# Substitutions in a minibinder against an HK97 gp10 family phage protein

The target is an HK97 gp10 family phage protein from Chloroflexi bacterium RBG_13_52_14.

Target sequence: MPNLSFGLEGKEQCQEKLKPDTIKKPMAETIKKAITFLDRSVKTSTPVDTARLRSSITSKVIGESGSVFTNIEYAPYVEYGTKKMEARHVVEGASARVLGKGPFTYALELLQNKMGELLDGLGAAIQSRFG

Starting binder sequence: DPSPASITLKAGLVLFVAHLLDKVEAFVARARREGVSEEEKRRKLAYFGNLAEAATEYLADLETLSEEDRRFAASKLRRVFELIEAQ

Modelled complex:
């Protein structure tokens, strides 16, 4: 049972803080942070000579789920490569391409390195509710 | 073919409970290897217990989770509680 430290003094304040944010709100905020990080990472990792691809990258967050995607038809060739050209990405702040790994795969690896920090933050937010 | 390239993060609770179990296992391993003060042990186990309790309540209330993910989360939470009780 969550402990509501705010809004305990008045019925109006208590009702506004009804249990919907025990873990649900911090969870949704954490997923949003993860998707925001991933969206930025995919965009910054997309080769500059594919600006149309970069600008097409879109994200959605629904509940505790989210995605980053593009509907640009040539994106798989950049992401997975072809016989003529390998998968490639750029590192943020550089223009030189890195071969062998597409921007989505590279960005996911960046998120994986960040995800522990985000989930530690979620744990802290949940703990603050126990007072 | 709705999207040529995408990444989907599903079931934040699943990610959280897996991470929680990893943290508990790492703590138990460190405590066995190096020892920890009784004060740190109490503090960490209380922290882990609070998170596991909150996640358990959320799992019970969450309607949008697949049965596979629900079983996974429940299994991980059961293991967390077992590890905490064993300390």
């Amino acid at each position: 049972m969550p402990n509501l430290s705010f809004g305990l003094e008045g019925k109006e304040q208590c009702q506004e803080k009804l249990k919907p944010d025990t873990i649900k709100k911090p969870m949704a905020e954490t997923i949003k942070k993860a998707i925001t990080f991933l969206d930025r990472s995919v965009k910054t990792s997309t080769p500059v000579d594919t600006a149309r691809l970069r600008s097409s990258i879109t994200s959605k967050v629904i509940g505790e789920s989210g995605s980053v995607f593009t509907n640009i038809e040539y994106a798989p060739y950049v992401e997975y490569g072809t016989k003529k050209m390998e998968a490639r990405h750029v590192v943020e702040g550089a223009s030189a391409r890195v071969l062998g790994k597409g921007p989505f795969t590279y960005a996911l690896e960046l998120l994986q390195n960040k995800m522990g920090e985000l989930l530690d933050g979620l744990g802290a937010a949940i703990q603050s509710r126990f007072g | 073919d709705p999207s040529p390239a995408s990444i989907t993060l599903k079931a934040g609770l699943v990610l959280f409970v897996a991470h929680l179990l990893d943290k508990v296992e790492a703590f138990v391993a460190r405590a066995r290897r190096e020892g920890v003060s009784e004060e740190e042990k109490r503090r960490k186990l209380a922290y882990f217990g609070n998170l596991a309790e909150a996640a358990t309540e959320y799992l019970a209330d969450l309607e949008t989770l697949s049965e596979e993910d629900r079983r996974f989360a429940a299994s991980k939470l059961r293991r967390v509680f077992e590890l905490i009780e064993a300390q």

All structures and binding effects described here are computed rather than measured.

## Trial 1: F16->L and L51->A

Binder F16 lies against target I23, M27, L119, L122, G123 and I126, and binder L51 shares the last two. Swap in leucine and alanine, and the predicted result is a far weaker binder. No reliable binding pose emerges, so there are no new contacts to inspect. Shrinking two side chains on the same hydrophobic patch probably leaves it underfilled, although their effects cannot be separated. The starting design remains the current lead.

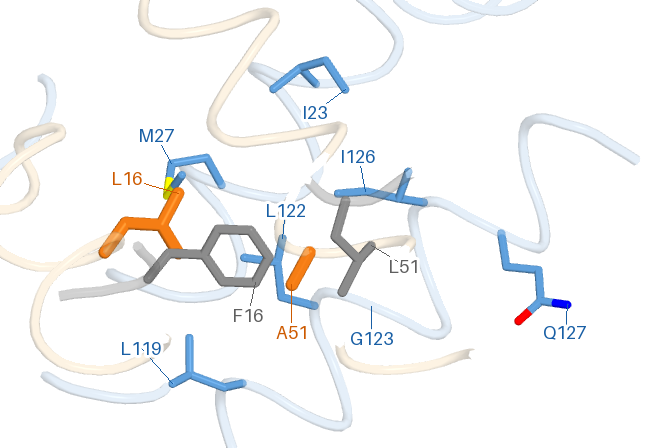
F16->L and L51->A, with old side chains in gray, new ones in orange, and target residues including M27, L122 and I126 in blue. These views use one predicted model apiece and draw its polar contacts as dashes; the text follows the consensus of the predictions, so the two can differ.

## Trial 2: Y47->G and L65->F

Binder Y47, in helix 2, rests on target G123 and Q127, while the binder's loop residue L65 has no steady target contact. This pair counts as a loss for predicted binding and is discarded. Binder G47 only grazes target Q127, binder N50 loses its hydrogen bond to that residue, and F65 finds no partner. The missing ring is a likely cause, and glycine may also destabilize the helix.

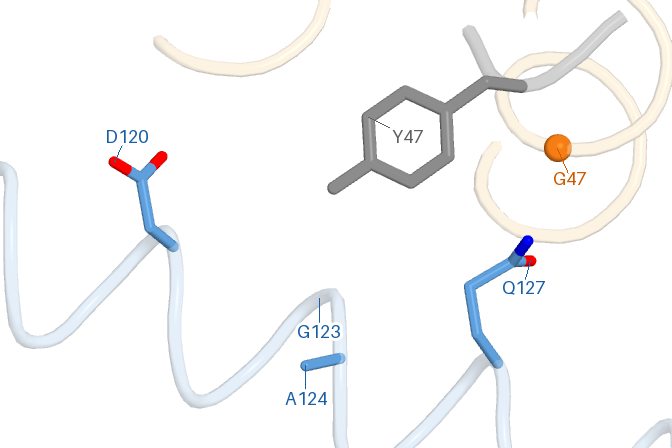
Y47->G beside target D120, G123, A124 and Q127.

## Trial 3: I7->L and K23->R

Binder I7, in the N-terminal loop, contacts target L38, F104 and L108 and forms a backbone hydrogen bond with target V68. Binder K23 makes a salt bridge to target D120. The calculation suggests unchanged binding, and the current lead stands. L7 and R23 reproduce all these contacts, as might be expected when one substitution preserves hydrophobic bulk and the other positive charge.

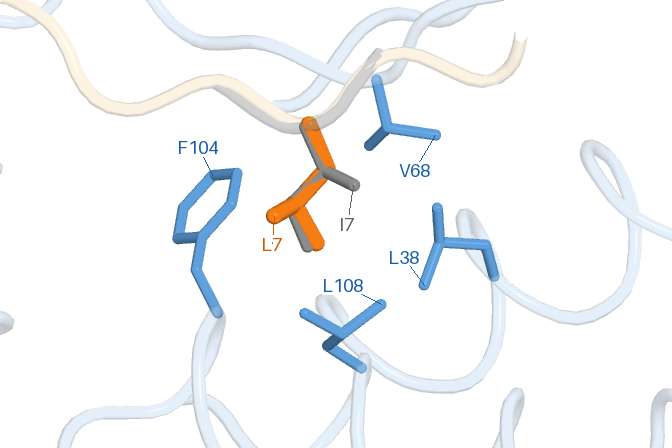
I7->L among target L38, V68, F104 and L108.

## Trial 4: P4->V and L9->Q

Binder P4 touches target N71. Binder L9, in helix 1, contacts target I35 and L111 and bonds to the backbone of G66. The model estimates that binding stays about the same, so neither substitution is kept. In a shifted pose, V4 meets target F69, Q9 bonds to the backbone of target E64, and the binder's loop pairs differently with target V68 and T70. The new backbone bonds may compensate for those lost.

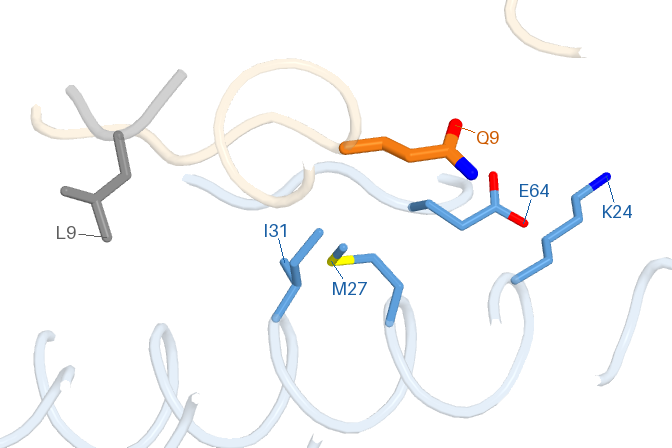
L9->Q near target M27, I31 and E64, with the old binder laid onto the new pose.

## Trial 5: A55->Y and E57->V

Helix 2 of the binder is altered at A55, which only brushes target I23, and at E57, which has no steady contact. Its predicted grip loosens, and the pair is dropped. Y55 reaches target M27 and L122 and V57 meets target P20, but the pose moves, separating binder I7 from target L38 and binder L13 from target M27 and E64. The bulky tyrosine may gain its contacts by displacing more useful ones.

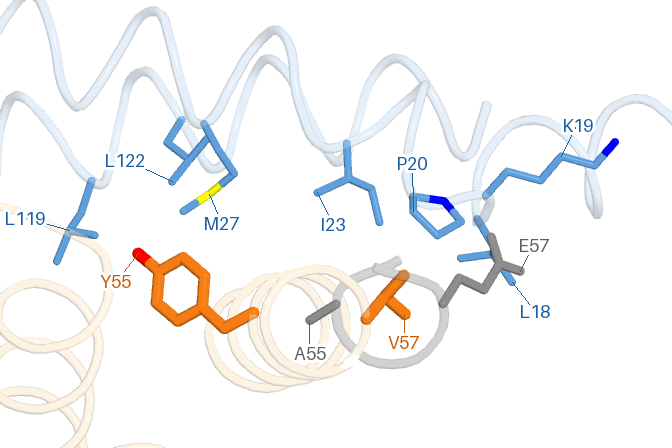
A55->Y and E57->V with target P20, I23, M27 and L122.

## Trial 6: L15->F and N50->P

Binder L15 lightly touches target M115 and L119, while binder N50 hydrogen-bonds to target Q127 and lies against F130. Put in phenylalanine and proline, and the binder is predicted to end up weaker, so the current lead stays. F15 settles on target L119, and P50 keeps the F130 contact but loses the hydrogen bond. Proline is the likelier culprit, since it also lacks the backbone NH that a helix needs.

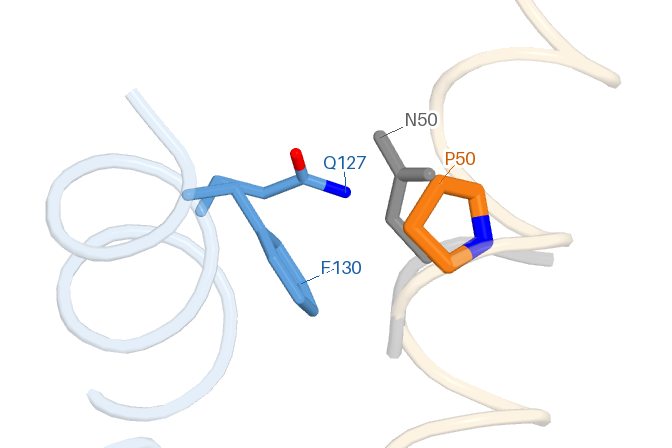
N50->P beside target Q127 and F130.

## Trial 7: A5->Y and L9->P

Binder A5 touches target F104 and bonds to the backbone of T70. Binder L9 contacts target I35, L111 and the backbone of G66. The pair is a winner for predicted binding, and this design becomes the current lead.

Y5 keeps the alanine's contacts and adds packing and hydrogen bonds with target E79 and Y80. P9 retains only target I35, and binder L13 loses target M27 and E64. Tyrosine's ring and hydroxyl plausibly outweigh these losses, and proline is usually tolerated at the start of a helix, but neither substitution is tested alone.

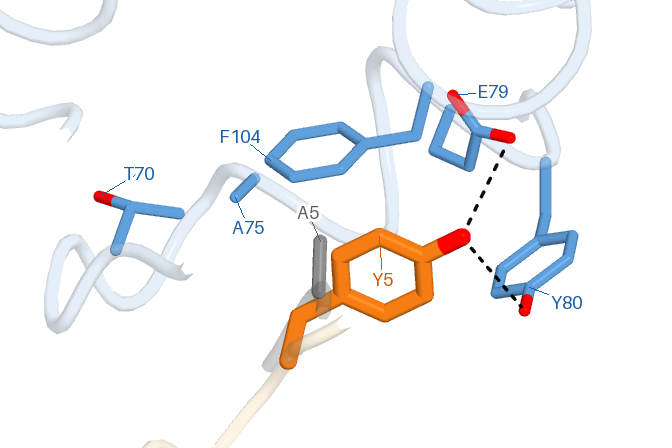
A5->Y with target T70, E79, Y80 and F104.

## Trial 8: I7->L and L51->N

In the current lead, binder I7 sits among target L38, V68, F104 and L108, and binder L51 covers target G123 and I126. The calculation points to better binding, and both substitutions join the current lead.

The pose shifts. L7 now contacts target I31 and pairs with the backbone of G66 instead of V68. N51 hydrogen-bonds to the backbone of target G123, which has no side chain to obstruct it. Binder P9 gains target I31 and S65, and binder Y47 gains target A124. Since I7->L belongs to a neutral pair in trial 3, the benefit may come from N51 or from the combination in this new setting.

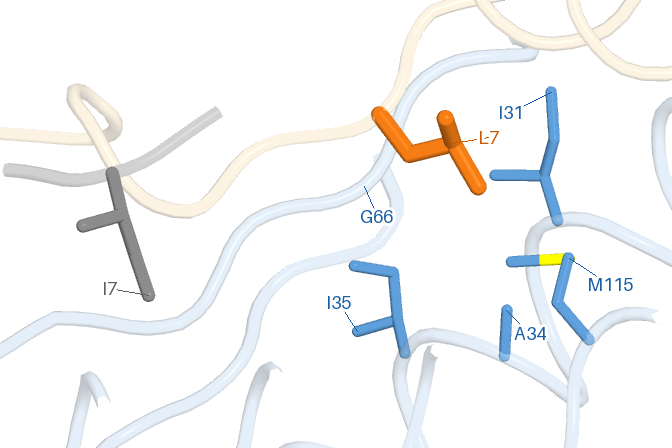
I7->L near target I31, I35 and G66, with the old binder laid onto the new pose.

## Trial 9: P2->N and L7->Y

Binder P2 has no steady contact, whereas L7 engages target I31 and G66. By the model's estimate these substitutions diminish binding, and they are not kept. N2 skims target N71 and E73. Y7 moves to target L38, L108 and L111 and bonds to the V68 backbone, while binder Y5 loses target L108 and binder P9 loses target I31 and E64. Despite some gains elsewhere, accommodating the larger ring appears to force a poorer pose.

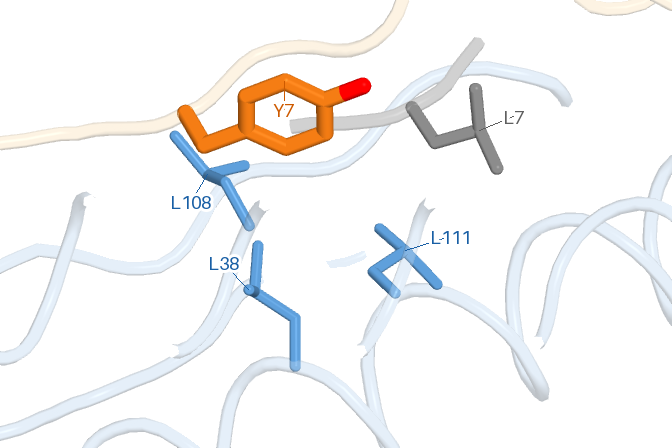
L7->Y with target L38, L108 and L111, with the old binder laid onto the new pose.

## Trial 10: E57->R and Y58->E

The binder changes at E57, which lacks a steady partner, and at Y58, which lies across target I23, K24 and M27. Its modelled grip stays much as it was, and the current lead is retained. R57 grazes target L8. E58 loses target M27 but forms a salt bridge with target K24, as does binder D61. Charge pairing may offset the lost aromatic packing.

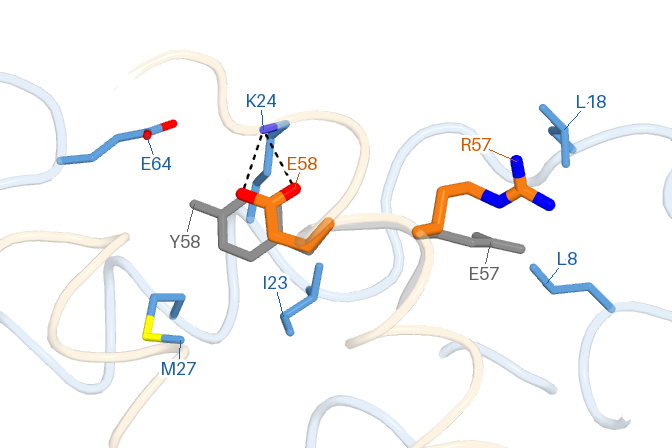
E57->R and Y58->E with target L8, I23, K24 and M27.

## Trial 11: S3->P and Y47->F

Binder S3 makes no steady contact. Binder Y47 covers target G123, A124 and Q127 and hydrogen-bonds to the backbones of the first two. With proline and phenylalanine swapped in, the design is expected to bind much like the current lead, which stays. The pose shifts and P3 brushes target V68, while F47 keeps the packing without the hydrogen bonds. Read alongside trial 2, this suggests that the ring matters more than the hydroxyl.

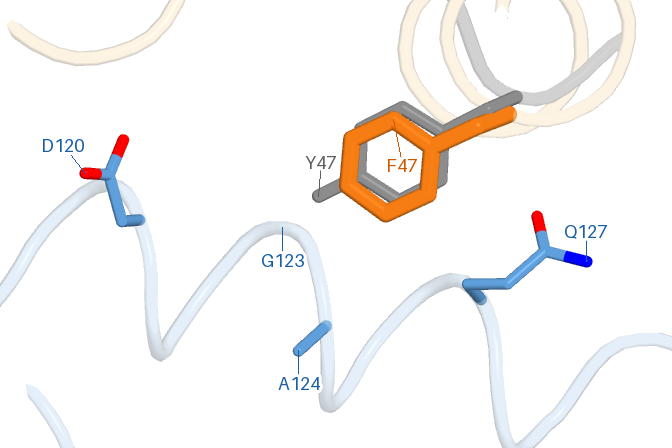
Y47->F against target G123, A124 and Q127.

## Trial 12: S3->P and E53->I

Binder S3 has no regular partner, and E53 leans on target F130. This pair rates as neutral for predicted binding and is set aside. P3 only just reaches target Y80, and I53 contacts F130 as the glutamate does. The carbon portion of glutamate may already supply the packing available here.

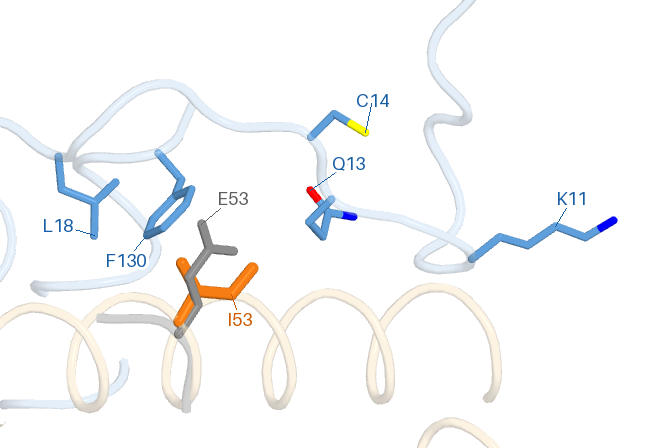
E53->I near target C14, L18 and F130.

## Trial 13: Y5->M and L15->F

Binder Y5 now pairs with the backbone of target V68 and contacts F104 and L108, while binder L15 grazes target L119. The computed comparison indicates little change in binding, so the current lead holds. M5 preserves the tyrosine's contacts and adds packing with target L38 and V68, and F15 rests on L119. In this pose, position 5 seems to need hydrophobic bulk more than a hydroxyl. Tolerance of F15 also strengthens the suspicion against proline in trial 6.

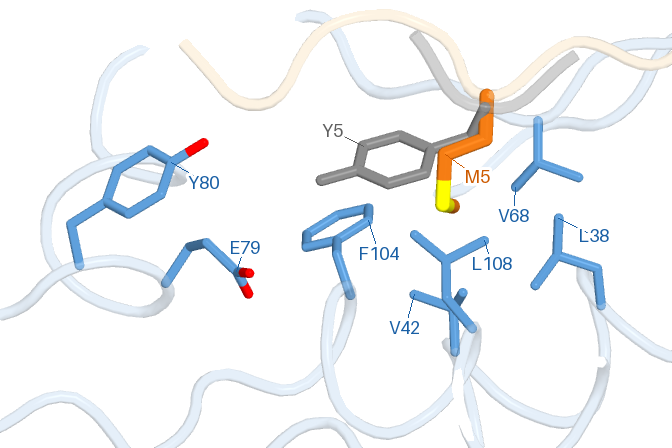
Y5->M among target L38, V68, F104 and L108.

## Trial 14: A54->S and F81->V

Binder A54 touches target F130, and binder F81, in helix 3, has no steady target contact. The model finds binding essentially unchanged, and neither substitution is adopted. S54 trades F130 for contact with target I23 and a hydrogen bond to T22, apparently an even exchange. Binder V81 remains outside the interface.

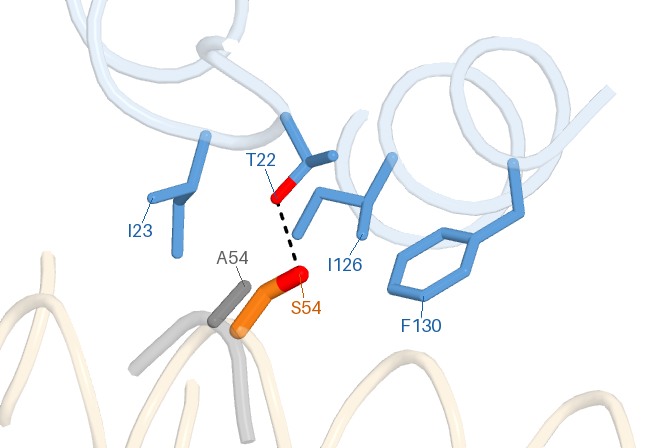
A54->S with target T22, I23, I126 and F130.

## Trial 15: S6->Q and P9->S

The binder is modified at S6, which touches target S67, and at P9, which meets target I31, E64 and S65. Its predicted hold is about the same, leaving the current lead in place. Q6 adds a hydrogen bond to target S65. S9 bonds to target E64 but gives up I31 and S65. The new bonds may gain little because they replace packing and must compete with water.

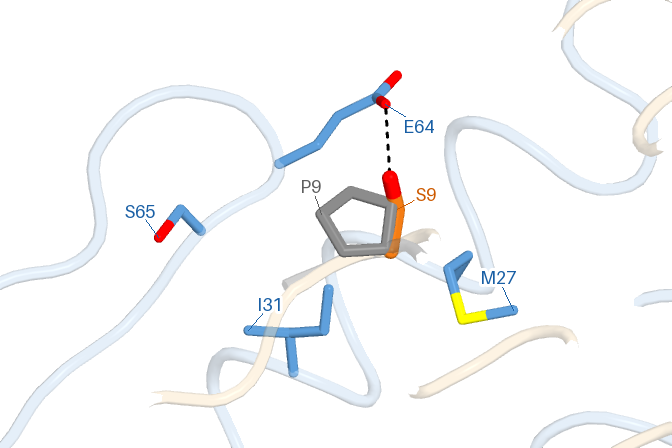
P9->S near target I31, E64 and S65.

## Trial 16: F16->I and E53->D

Binder F16 spans target L119, L122, G123 and I126, and binder E53 contacts target F130. Introduce isoleucine and aspartate, and the prediction is a weaker binder, which is discarded. I16 reaches only L122, and D53 leaves F130 for target L18. Nearby contacts also rearrange, with binder Y47 losing target A124. As in trial 1, a smaller side chain probably cannot cover the phenylalanine's patch, though both trials include a second substitution.

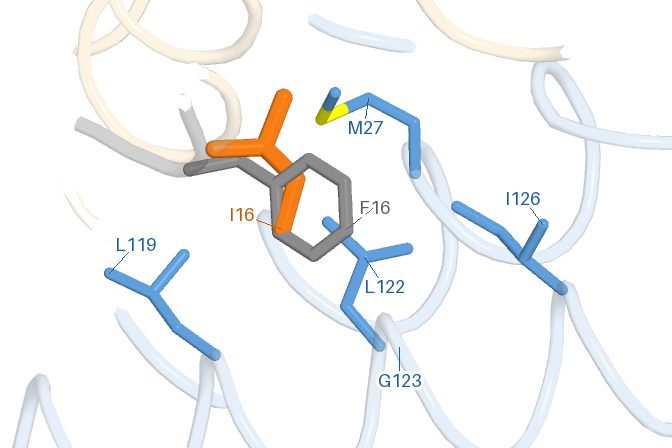
F16->I facing target L119, L122, G123 and I126.

## Trial 17: S6->G and L7->I

Binder S6 lies against target S67, and L7 engages target I31 and G66. The pair is a draw for predicted binding and is not carried forward. The pose shifts, G6 makes only glancing contacts, and I7 returns to target L38, F104, L108 and the V68 backbone. The loop seems to have two comparable placements, which hints that N51 matters more than L7 in trial 8.

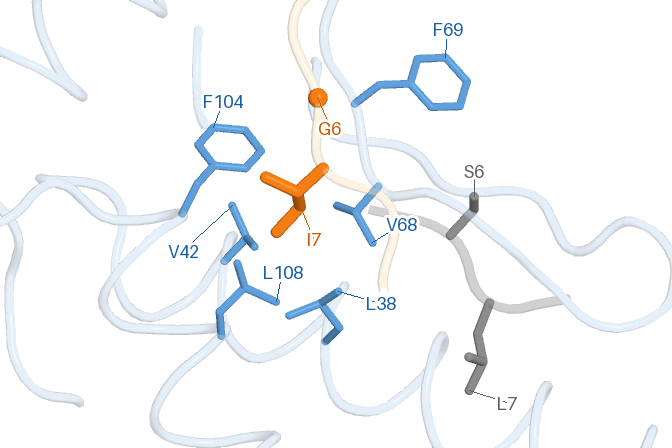
S6->G and L7->I near target L38, V68, F104 and L108, with the old binder laid onto the new pose.

## Trial 18: E53->I and Y58->A

Binder E53 touches target F130, and Y58 covers target I23, K24 and M27. The calculation suggests similar binding, so the current lead is unchanged. I53 keeps F130, whereas A58 retains only I23. The contacts do not explain why losing so much side chain costs so little.

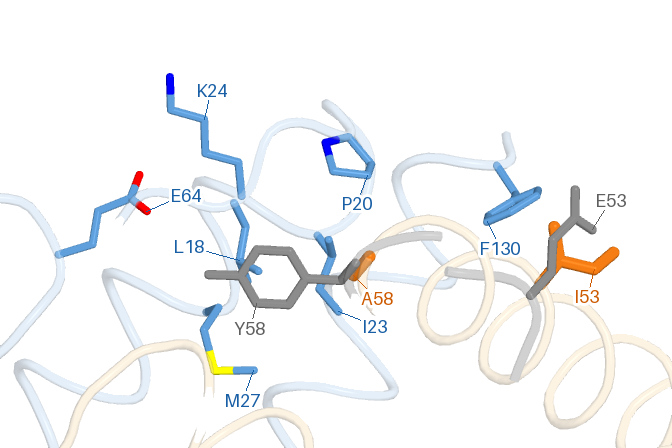
E53->I and Y58->A with target I23, K24, M27 and F130.

## The final design and what the target favors

The best design is the one from trial 8, carrying A5->Y, I7->L, L9->P and L51->N. It is predicted to bind better than the starting design, and its interface is modelled with confidence.

Final binder sequence: DPSPYSLTPKAGLVLFVAHLLDKVEAFVARARREGVSEEEKRRKLAYFGNNAEAATEYLADLETLSEEDRRFAASKLRRVFELIEAQ

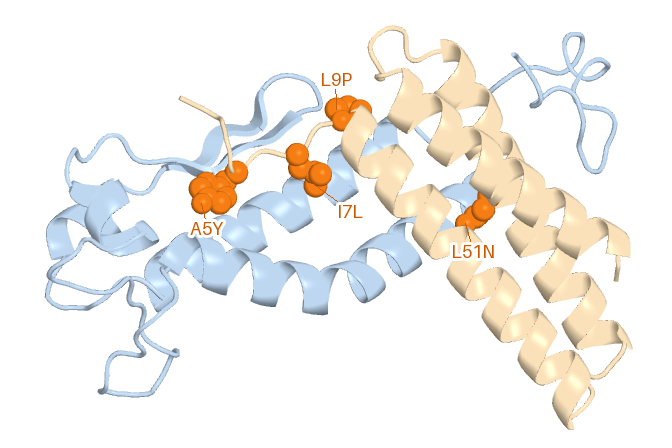
The final complex, with the target pale blue, the binder pale orange, and side chains that differ from the start as orange spheres.

The predictions favor a binder that covers the target helix running through L119 to F130, using phenylalanine at binder position 16 and an aromatic ring at 47. Polar contacts surround these rings: binder H19 and a positive residue at 23 engage target D120, binder N50 bonds to target Q127, and binder N51 bonds to the backbone of target G123.

The binder's N-terminal loop provides a second attachment by pairing with the target strand around G66 and V68. Here the predictions favor tyrosine or methionine at binder position 5 and leucine or isoleucine at 7, with proline one of several acceptable residues at 9. Binder positions 3, 6, 54 and 58 tolerate change without evident benefit.

Because substitutions come in pairs, individual preferences remain inferences. With that limit, the predictions argue against shrinking binder F16, placing glycine at 47 or proline at 50, and introducing a bulky tyrosine at 7 or 55.